# Side chains at the interface of a minibinder and an HPr domain

The target is a bacterial HPr domain-containing protein.

Target sequence: MKEKIIVVLNKMGLHARPTAMLVQITNGYQSTVKILKDDFEVDAKSIMGIMTLAAGQGSKLNFVADGPDENEVLVAIENFFKSQFGE

Starting minibinder sequence: SAALRRALLERAARAADEAILRVLQNAKEEGGRLTIPPEDREAVLGALRALQAVFGDPEFLGLIDRLAAVPDNDFFDVLDPVADRWRELIHQ

The two are predicted to dock like this:
């Protein structure tokens, strides 16, 4: 199990399109991935789950990955957020 | 019962996730214009209507109707207020 705190940098936040792109990424890995925000925990492989976080710009998201590729999925997620969802 | 309600919500949420992923997979973007296959739009709406059958919420229904009416380019933008209302309903 590994975890990483990632801050949402883009002005529009983690809205519907980048959320779906994030799930396309996380679905490519065997590890389970959860996001913790403000006492809420959601499955990072669930689009509707992630959207309920309402993660705006500046939100701190704790990604918790557990599985054989846990390091790789966290790197992929971090790179996706650094790109500000290609926006 | 609370257990039945949770099971129905989880099933409908999984259906919505699958439908939204198909929209991303099958949508075409040409010259800044997004085109979503109608059957993929309808799958998302069907899953959201299944959630509405559990919620029975007029505001959520109104958002689903709005989502059904918007152009393909605006489809994801209207999903945002749908998700906001969903978050409110599950925390009641």
């Amino acid at each position: 199990m590994k975890e990483k705190i990632i801050v949402v940098l883009n002005k529009m936040g983690l809205h519907a399109r980048p959320t779906a792109m994030l799930v396309q990424i996380t679905n490519g890995y065997q590890s389970t991935v959860k996001i913790l925000k403000d006492d809420f925990e959601v499955d990072a492989k669930s689009i509707m789950g992630i959207m309920t976080l309402a993660a705006g710009q500046g939100s701190k998201l704790n990604f918790v990955a557990d599985g054989p590729d846990e390091n790789e999925v966290l790197v992929a997620i971090e790179n996706f957020f650094k790109s500000q969802f290609g926006e | 019962s609370a257990a039945l309600r949770r099971a129905l919500l989880e099933r409908a949420a999984r259906a919505a996730d699958e439908a939204i992923l198909r929209v991303l997979q099958n949508a075409k973007e040409e010259g800044g214009r997004l085109t979503i296959p109608p059957e993929d739009r309808e799958a998302v709406l069907g899953a959201l209507r299944a959630l509405q059958a559990v919620f029975g919420d007029p505001e959520f229904l109104g958002l689903i109707d709005r989502l059904a009416a918007v152009p393909d380019n605006d489809f994801f933008d209207v999903l945002d207020p749908v998700a906001d209302r969903w978050r409110e309903l599950i925390h009641q």

All structures and binding effects described here are computed predictions, and none has been measured.

## 1. R to K at position 87

The mutant with R to K at position 87 scores below the starting design. In the binder's fourth helix, R87 lies against target T52 and A54 and forms a hydrogen bond to the T52 backbone. Lysine keeps only the packing against T52. Both side chains are positive, so the difference probably comes from arginine's longer reach and broad guanidinium group. R87 stays.

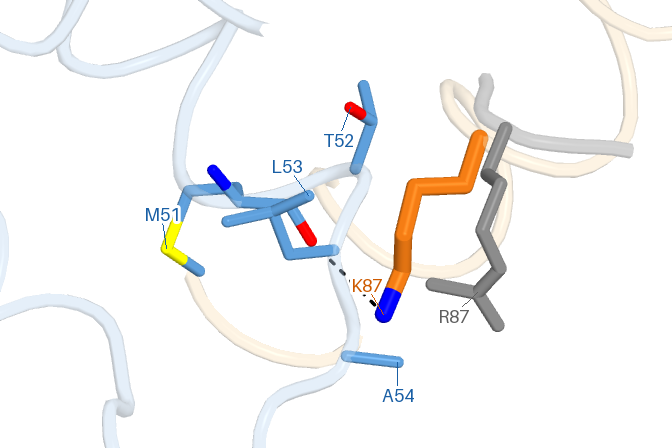
R to K at binder position 87, with the old side chain in gray, the new one in orange, and target M51, T52, L53 and A54 in blue. Dashes in these pictures mark polar contacts in a single prediction; the text counts only contacts that most of the models share.

## 2. W to H at position 86

Changing W to H at position 86 is strongly favored by the calculation. Either ring on helix 4 rests against target M48, and elsewhere binder D80 stops packing against target H15. A smaller, more polar ring may be easier to accommodate here, but the contacts do not explain so large a gain. This mutant becomes the best design so far, and H86 is carried forward.

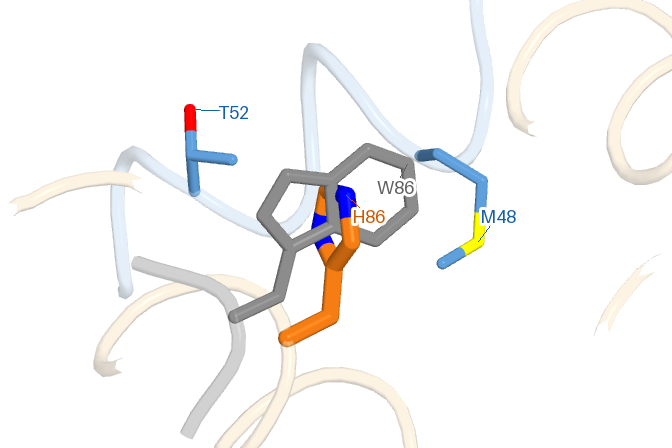
W to H at binder position 86, beside target M48 and T52.

## 3. A to E at position 83

A to E at position 83 is predicted to destabilize the complex severely. The methyl group of binder A83, on helix 4, meets target M51, whereas the glutamate mutant has no reliable bound structure. One plausible reason is that a carboxylate next to methionine gives up water without gaining a polar partner. Alanine is retained.

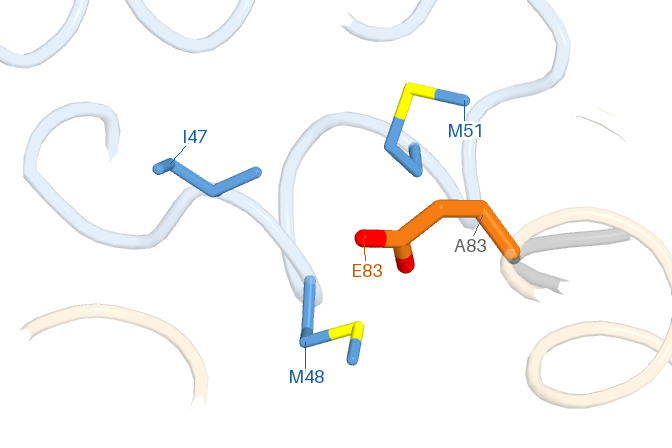
A to E at binder position 83, with target I47, M48 and M51.

## 4. D to E at position 80

With D to E at position 80, the mutant scores far below the best design so far. Binder D80, also on helix 4, forms a hydrogen bond to the backbone of target A16. Glutamate preserves that bond and adds packing against target H15, A16 and M51.

The losses appear on helix 1, where binder A16 leaves target M48 and binder L21 leaves target V23 and I47. The extra methylene may force the binder to shift in order to keep its hydrogen bond, trading distant contacts for local ones. D80 stays.

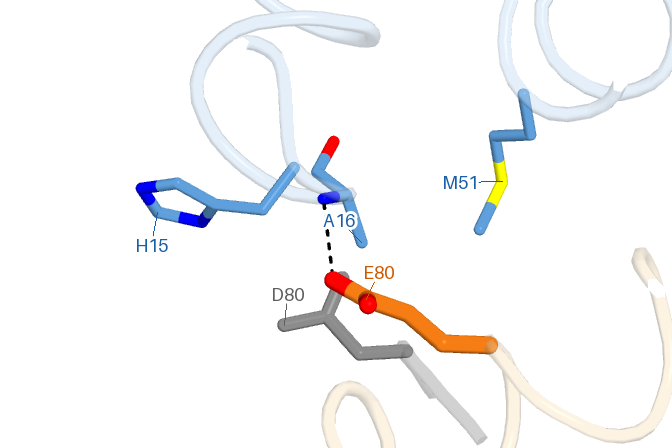
D to E at binder position 80, near target H15, A16 and M51.

## 5. A to Y at position 83

The mutation A to Y at position 83 scores about level with the best design so far. Alanine reaches only target M51, while tyrosine also covers target A16, I47 and M48. Meanwhile, binder A16 loses its contact with target M48, which may offset the added packing. Since a large ring is tolerated, glutamate's trouble here more likely reflects charge than size. The design keeps A83.

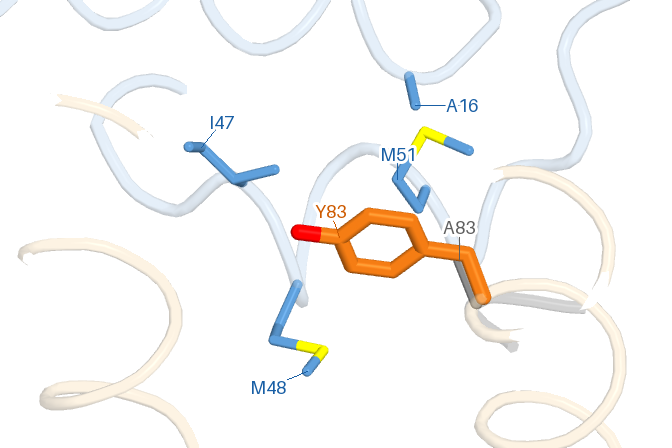
A to Y at binder position 83, among target A16, I47, M48 and M51.

## 6. L to M at position 51

L to M at position 51 is predicted to stabilize the complex. From helix 2, binder L51 only grazes target M48. Methionine packs against it, and binder I90 gains a contact with target T52. The longer, unbranched side chain probably closes a gap while keeping the patch nonpolar. Binder M51 joins H86 in the best design so far.

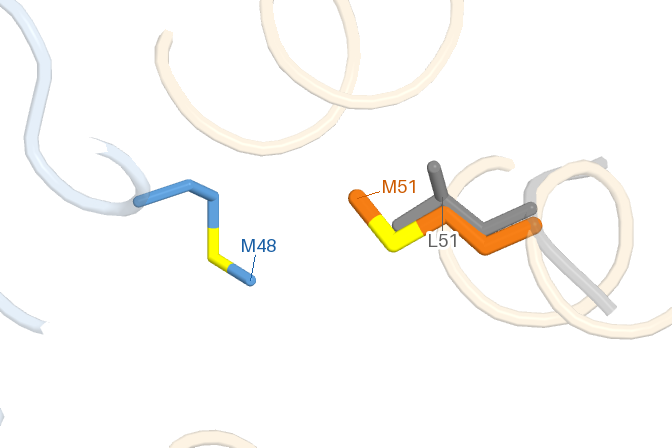
L to M at binder position 51, next to target M48.

## 7. L to G at position 21

The calculation strongly disfavors L to G at position 21. Binder L21 extends from helix 1 onto target V23, Q24 and I47, but glycine makes only glancing contact with Q24 and I47. Binder A13 also loses target M48, although binder D80 regains target H15. Removing the side chain likely costs hydrophobic packing, and glycine's flexibility may weaken the helix too. Leucine remains.

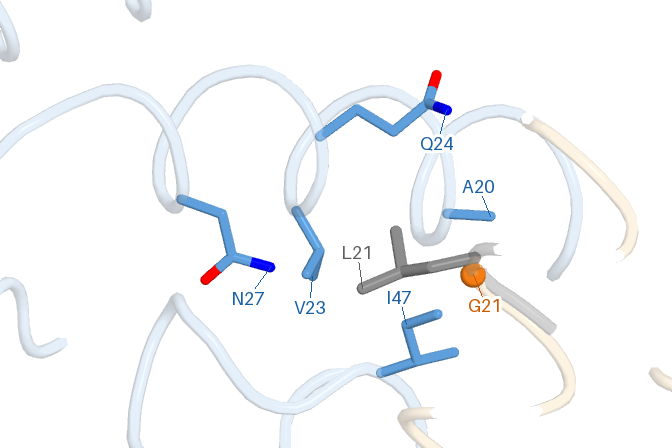
L to G at binder position 21, with target A20, V23, Q24, N27 and I47.

## 8. F to Q at position 76

The mutant carrying F to Q at position 76 scores far below the best design so far. On helix 4, binder F76 lies across target A16 and R17, while glutamine contacts only R17. Binder D80 picks up target H15, but binder A13 loses target M48 and binder L21 loses target V23. An aromatic face can cover both an alanine methyl and an arginine side chain, a job that a small polar amide probably does poorly. The mutation is dropped.

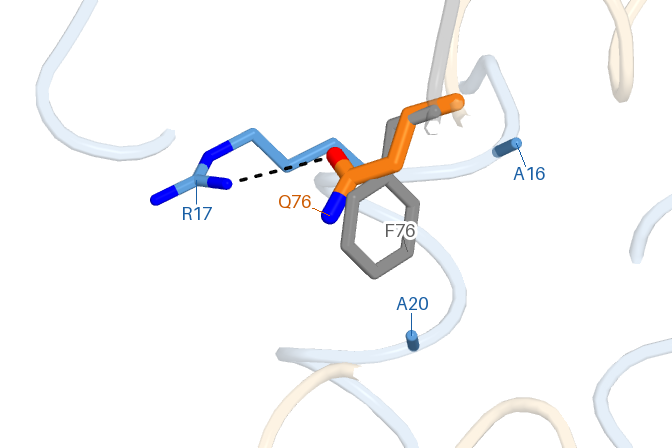
F to Q at binder position 76, beside target A16, R17 and A20.

## 9. I to Y at position 20

I to Y at position 20 is heavily disfavored by the calculation. Binder I20, on helix 1, makes a nonpolar contact with target I47. With tyrosine, the binder cannot be placed on the target with confidence, so there are no new contacts to interpret. The long, rigid ring may simply not fit the space that isoleucine occupies. I20 is kept.

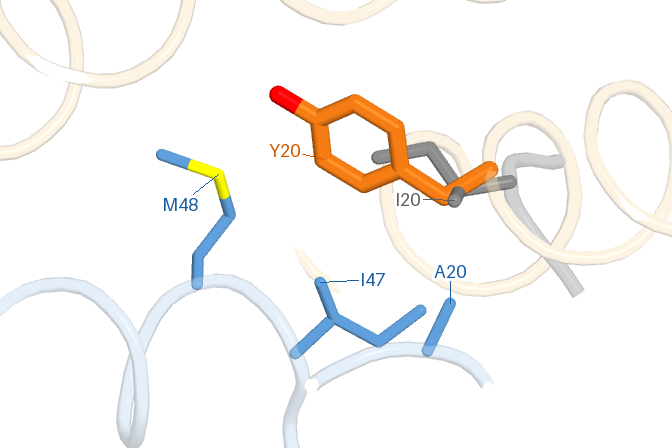
I to Y at binder position 20, near target A20, I47 and M48.

## 10. L to F at position 21

Changing L to F at position 21 is predicted to destabilize the complex greatly. Leucine's packing against target V23, Q24 and I47 gives way to an uncertain binding arrangement. Phenylalanine is also hydrophobic, which suggests that this site is sensitive to size or shape as well as polarity. L21 stays.

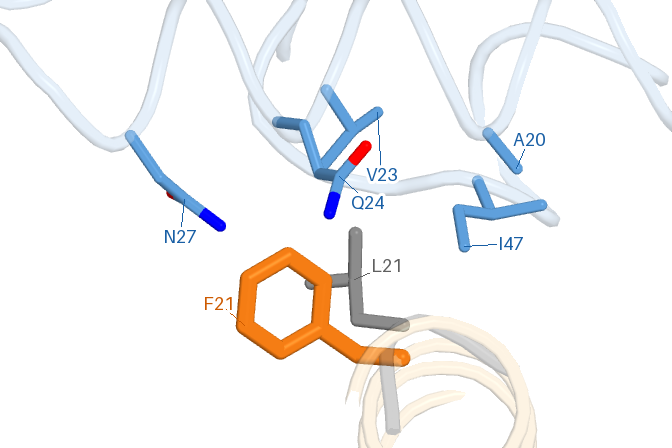
L to F at binder position 21, alongside target A20, V23, Q24, N27 and I47.

## 11. A to F at position 13

With A to F at position 13, the mutant scores far below the best design so far. Both side chains contact target M48 from helix 1, so the ring finds no new partner. Along the same helix, binder A16, D17 and L21 lose packing against target M48, I47 and V23, respectively, while on helix 4 binder D80 gains packing against target A16. The pattern suggests that the bulky ring props helix 1 away from the target. Alanine is retained.

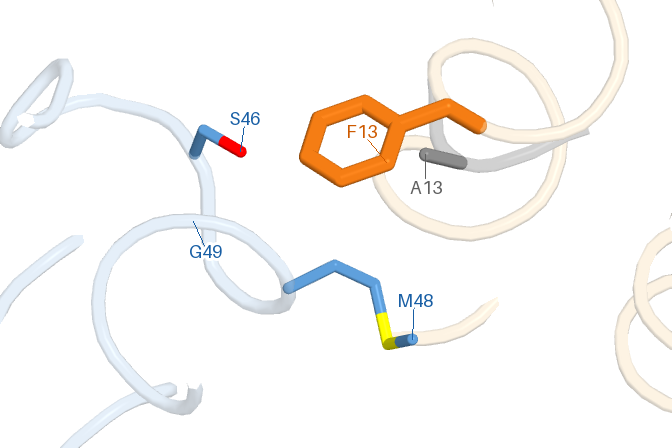
A to F at binder position 13, with target S46, M48 and G49.

## 12. L to Y at position 21

L to Y at position 21 is strongly disfavored by the calculation. Leucine fits against target V23, Q24 and I47, but tyrosine, like phenylalanine, yields no dependable model of the complex. The shared ring is therefore a likelier cause than tyrosine's hydroxyl group. The best design so far is unchanged.

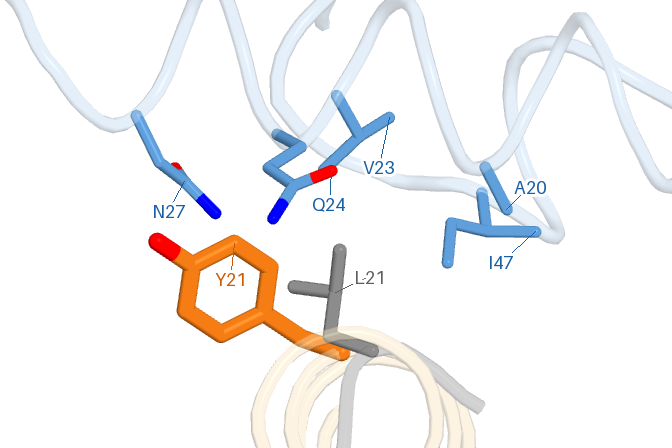
L to Y at binder position 21, near target A20, V23, Q24, N27 and I47.

## 13. L to I at position 21

The mutant with L to I at position 21 scores below the best design so far. Isoleucine meets target V23, Q24 and I47 just as leucine does, so the contacts alone do not account for the drop. Its branch sits closer to the backbone, which may alter the fit and generally suits a helix less well. Leucine stays.

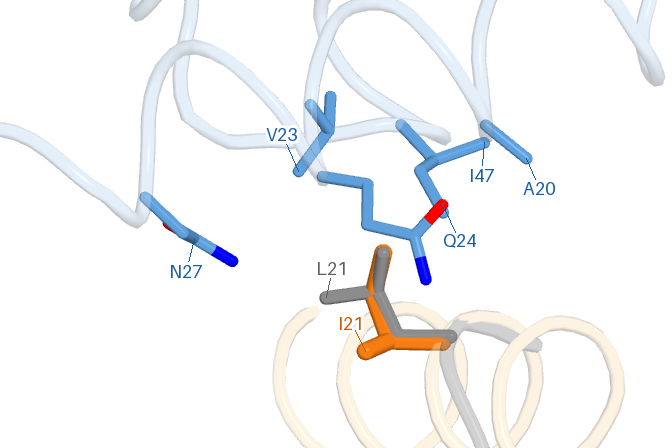
L to I at binder position 21, beside target A20, V23, Q24, N27 and I47.

## 14. D to V at position 17

D to V at position 17 is predicted to destabilize the complex severely. Binder D17, on helix 1, sits against target S46, I47 and M48, forming hydrogen bonds to S46 and to the backbone of I47 and M48. The valine mutant has no trustworthy bound arrangement.

Here the target passes from a loop into a helix, and the exposed backbone NH groups at a helix start are natural partners for a carboxylate. Valine's side chain cannot accept hydrogen bonds, so the mutation probably removes an anchor. D17 is kept.

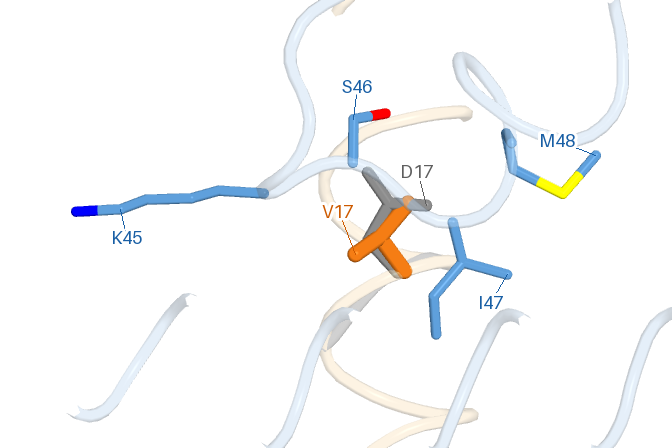
D to V at binder position 17, with the mutant overlaid on the earlier design's pose near target K45, S46, I47 and M48.

## 15. R to G at position 87

The calculation heavily disfavors R to G at position 87. In the best design so far, binder R87 rests against target T52 and A54, though without the hydrogen bond it makes in the starting design. Glycine only brushes T52. Lysine and glycine both lose A54, which supports the idea that reach matters here, and glycine may also loosen helix 4. Arginine remains.

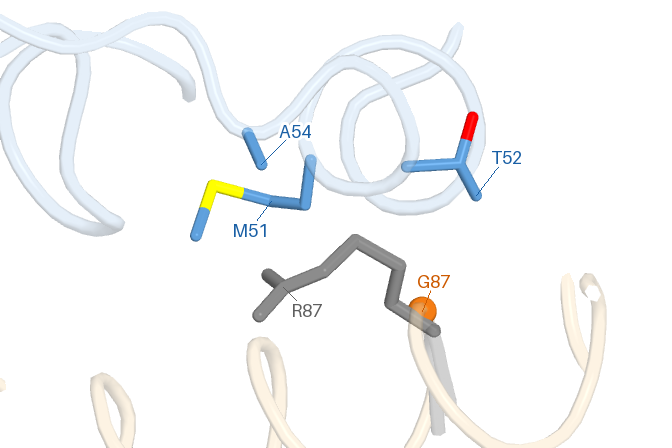
R to G at binder position 87, with target M51, T52 and A54.

## 16. F to W at position 76

With F to W at position 76, the mutant scores above the best design so far. Tryptophan keeps phenylalanine's contacts with target A16 and R17 and extends to target A20, although binder I90 loses its contact with target T52. Taken with the glutamine mutant, this suggests that the target helix rewards a broad aromatic surface. W76 is carried forward with binder M51 and H86.

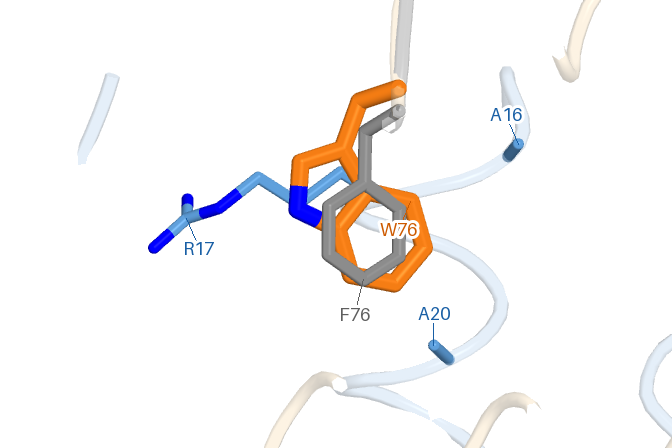
F to W at binder position 76, next to target A16, R17 and A20.

## 17. L to W at position 79

L to W at position 79 is predicted to destabilize the complex greatly. Binder L79 contacts target A16 about one helical turn from binder W76, and with tryptophan in its place no clear binding mode emerges. Crowding is a reasonable guess, since the room available to a large ring can change sharply within a single turn. L79 stays.

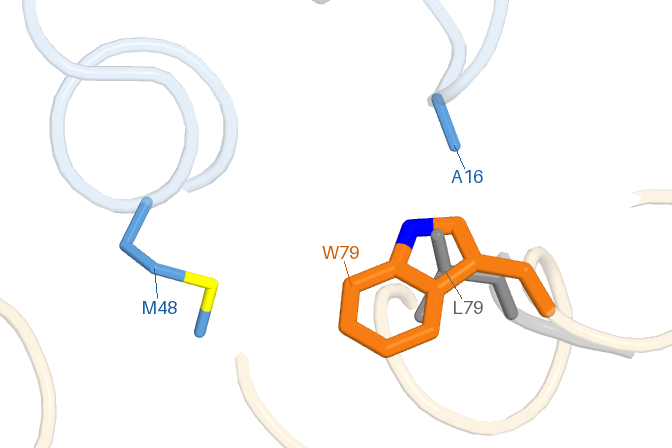
L to W at binder position 79, near target A16 and M48.

## 18. L to K at position 21

The mutation L to K at position 21 is disfavored by the calculation. In the best design so far, leucine lies against target Q24 and I47. Lysine merely skims target V23, N27 and I47, and binder A13 loses target M48. A flexible, charged side chain probably favors water over this partly nonpolar surface. Leucine is retained.

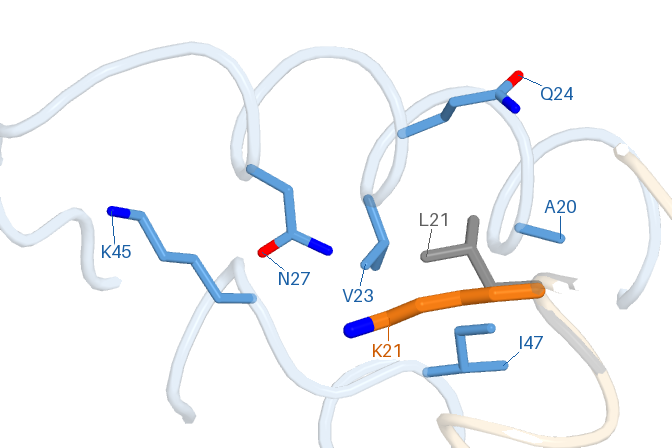
L to K at binder position 21, with target A20, V23, Q24, N27, K45 and I47.

## The resulting design

The best design overall is mutant 16, which combines W to H at position 86, L to M at position 51 and F to W at position 76. It scores far above the starting design, and its interface is predicted with confidence.

Final sequence: SAALRRALLERAARAADEAILRVLQNAKEEGGRLTIPPEDREAVLGALRAMQAVFGDPEFLGLIDRLAAVPDNDFWDVLDPVADRHRELIHQ

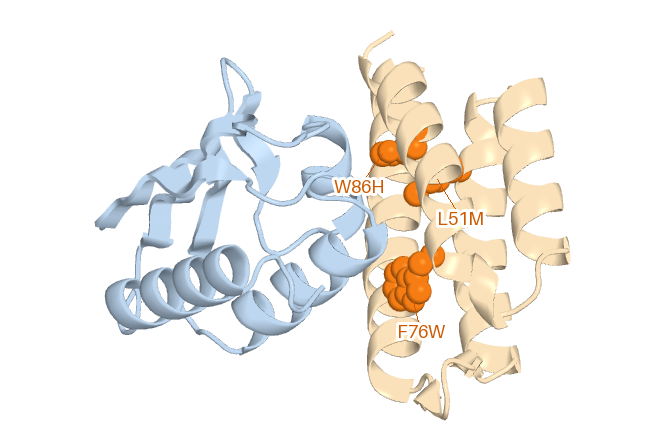
The whole final complex, with the target in pale blue, the binder in pale orange, and the side chains that differ from the start as orange spheres.

## What this target wants from a binder

The predictions favor an interface carried by binder helices 1 and 4, each with an aspartate that hydrogen-bonds to the target backbone. Binder D17 engages target S46, I47 and M48, while binder D80 engages target A16. Valine at 17 and even glutamate at 80 are strongly disfavored.

Around these aspartates, the calculation prefers closely fitted, mostly nonpolar packing. Binder I20 and L21 cover target I47, with leucine scoring above every alternative tried at 21. Target M48 is surrounded by binder A13, A16, M51 and H86, and the favored choices there are a small side chain at 13, methionine over leucine at 51, and histidine over tryptophan at 86. A broad aromatic at binder position 76 suits target A16, R17 and A20, and arginine at 87 reaches target T52 and A54.

The predictions argue against large rings at binder positions 13, 20, 21 and 79, glycine at 21 or 87, lysine at either of those positions, glutamine at 76 and glutamate at 83. Tyrosine at 83 is tolerated without benefit. Added local contact is not enough by itself to improve predicted binding, so each side chain is best judged by how the whole interface fits around it.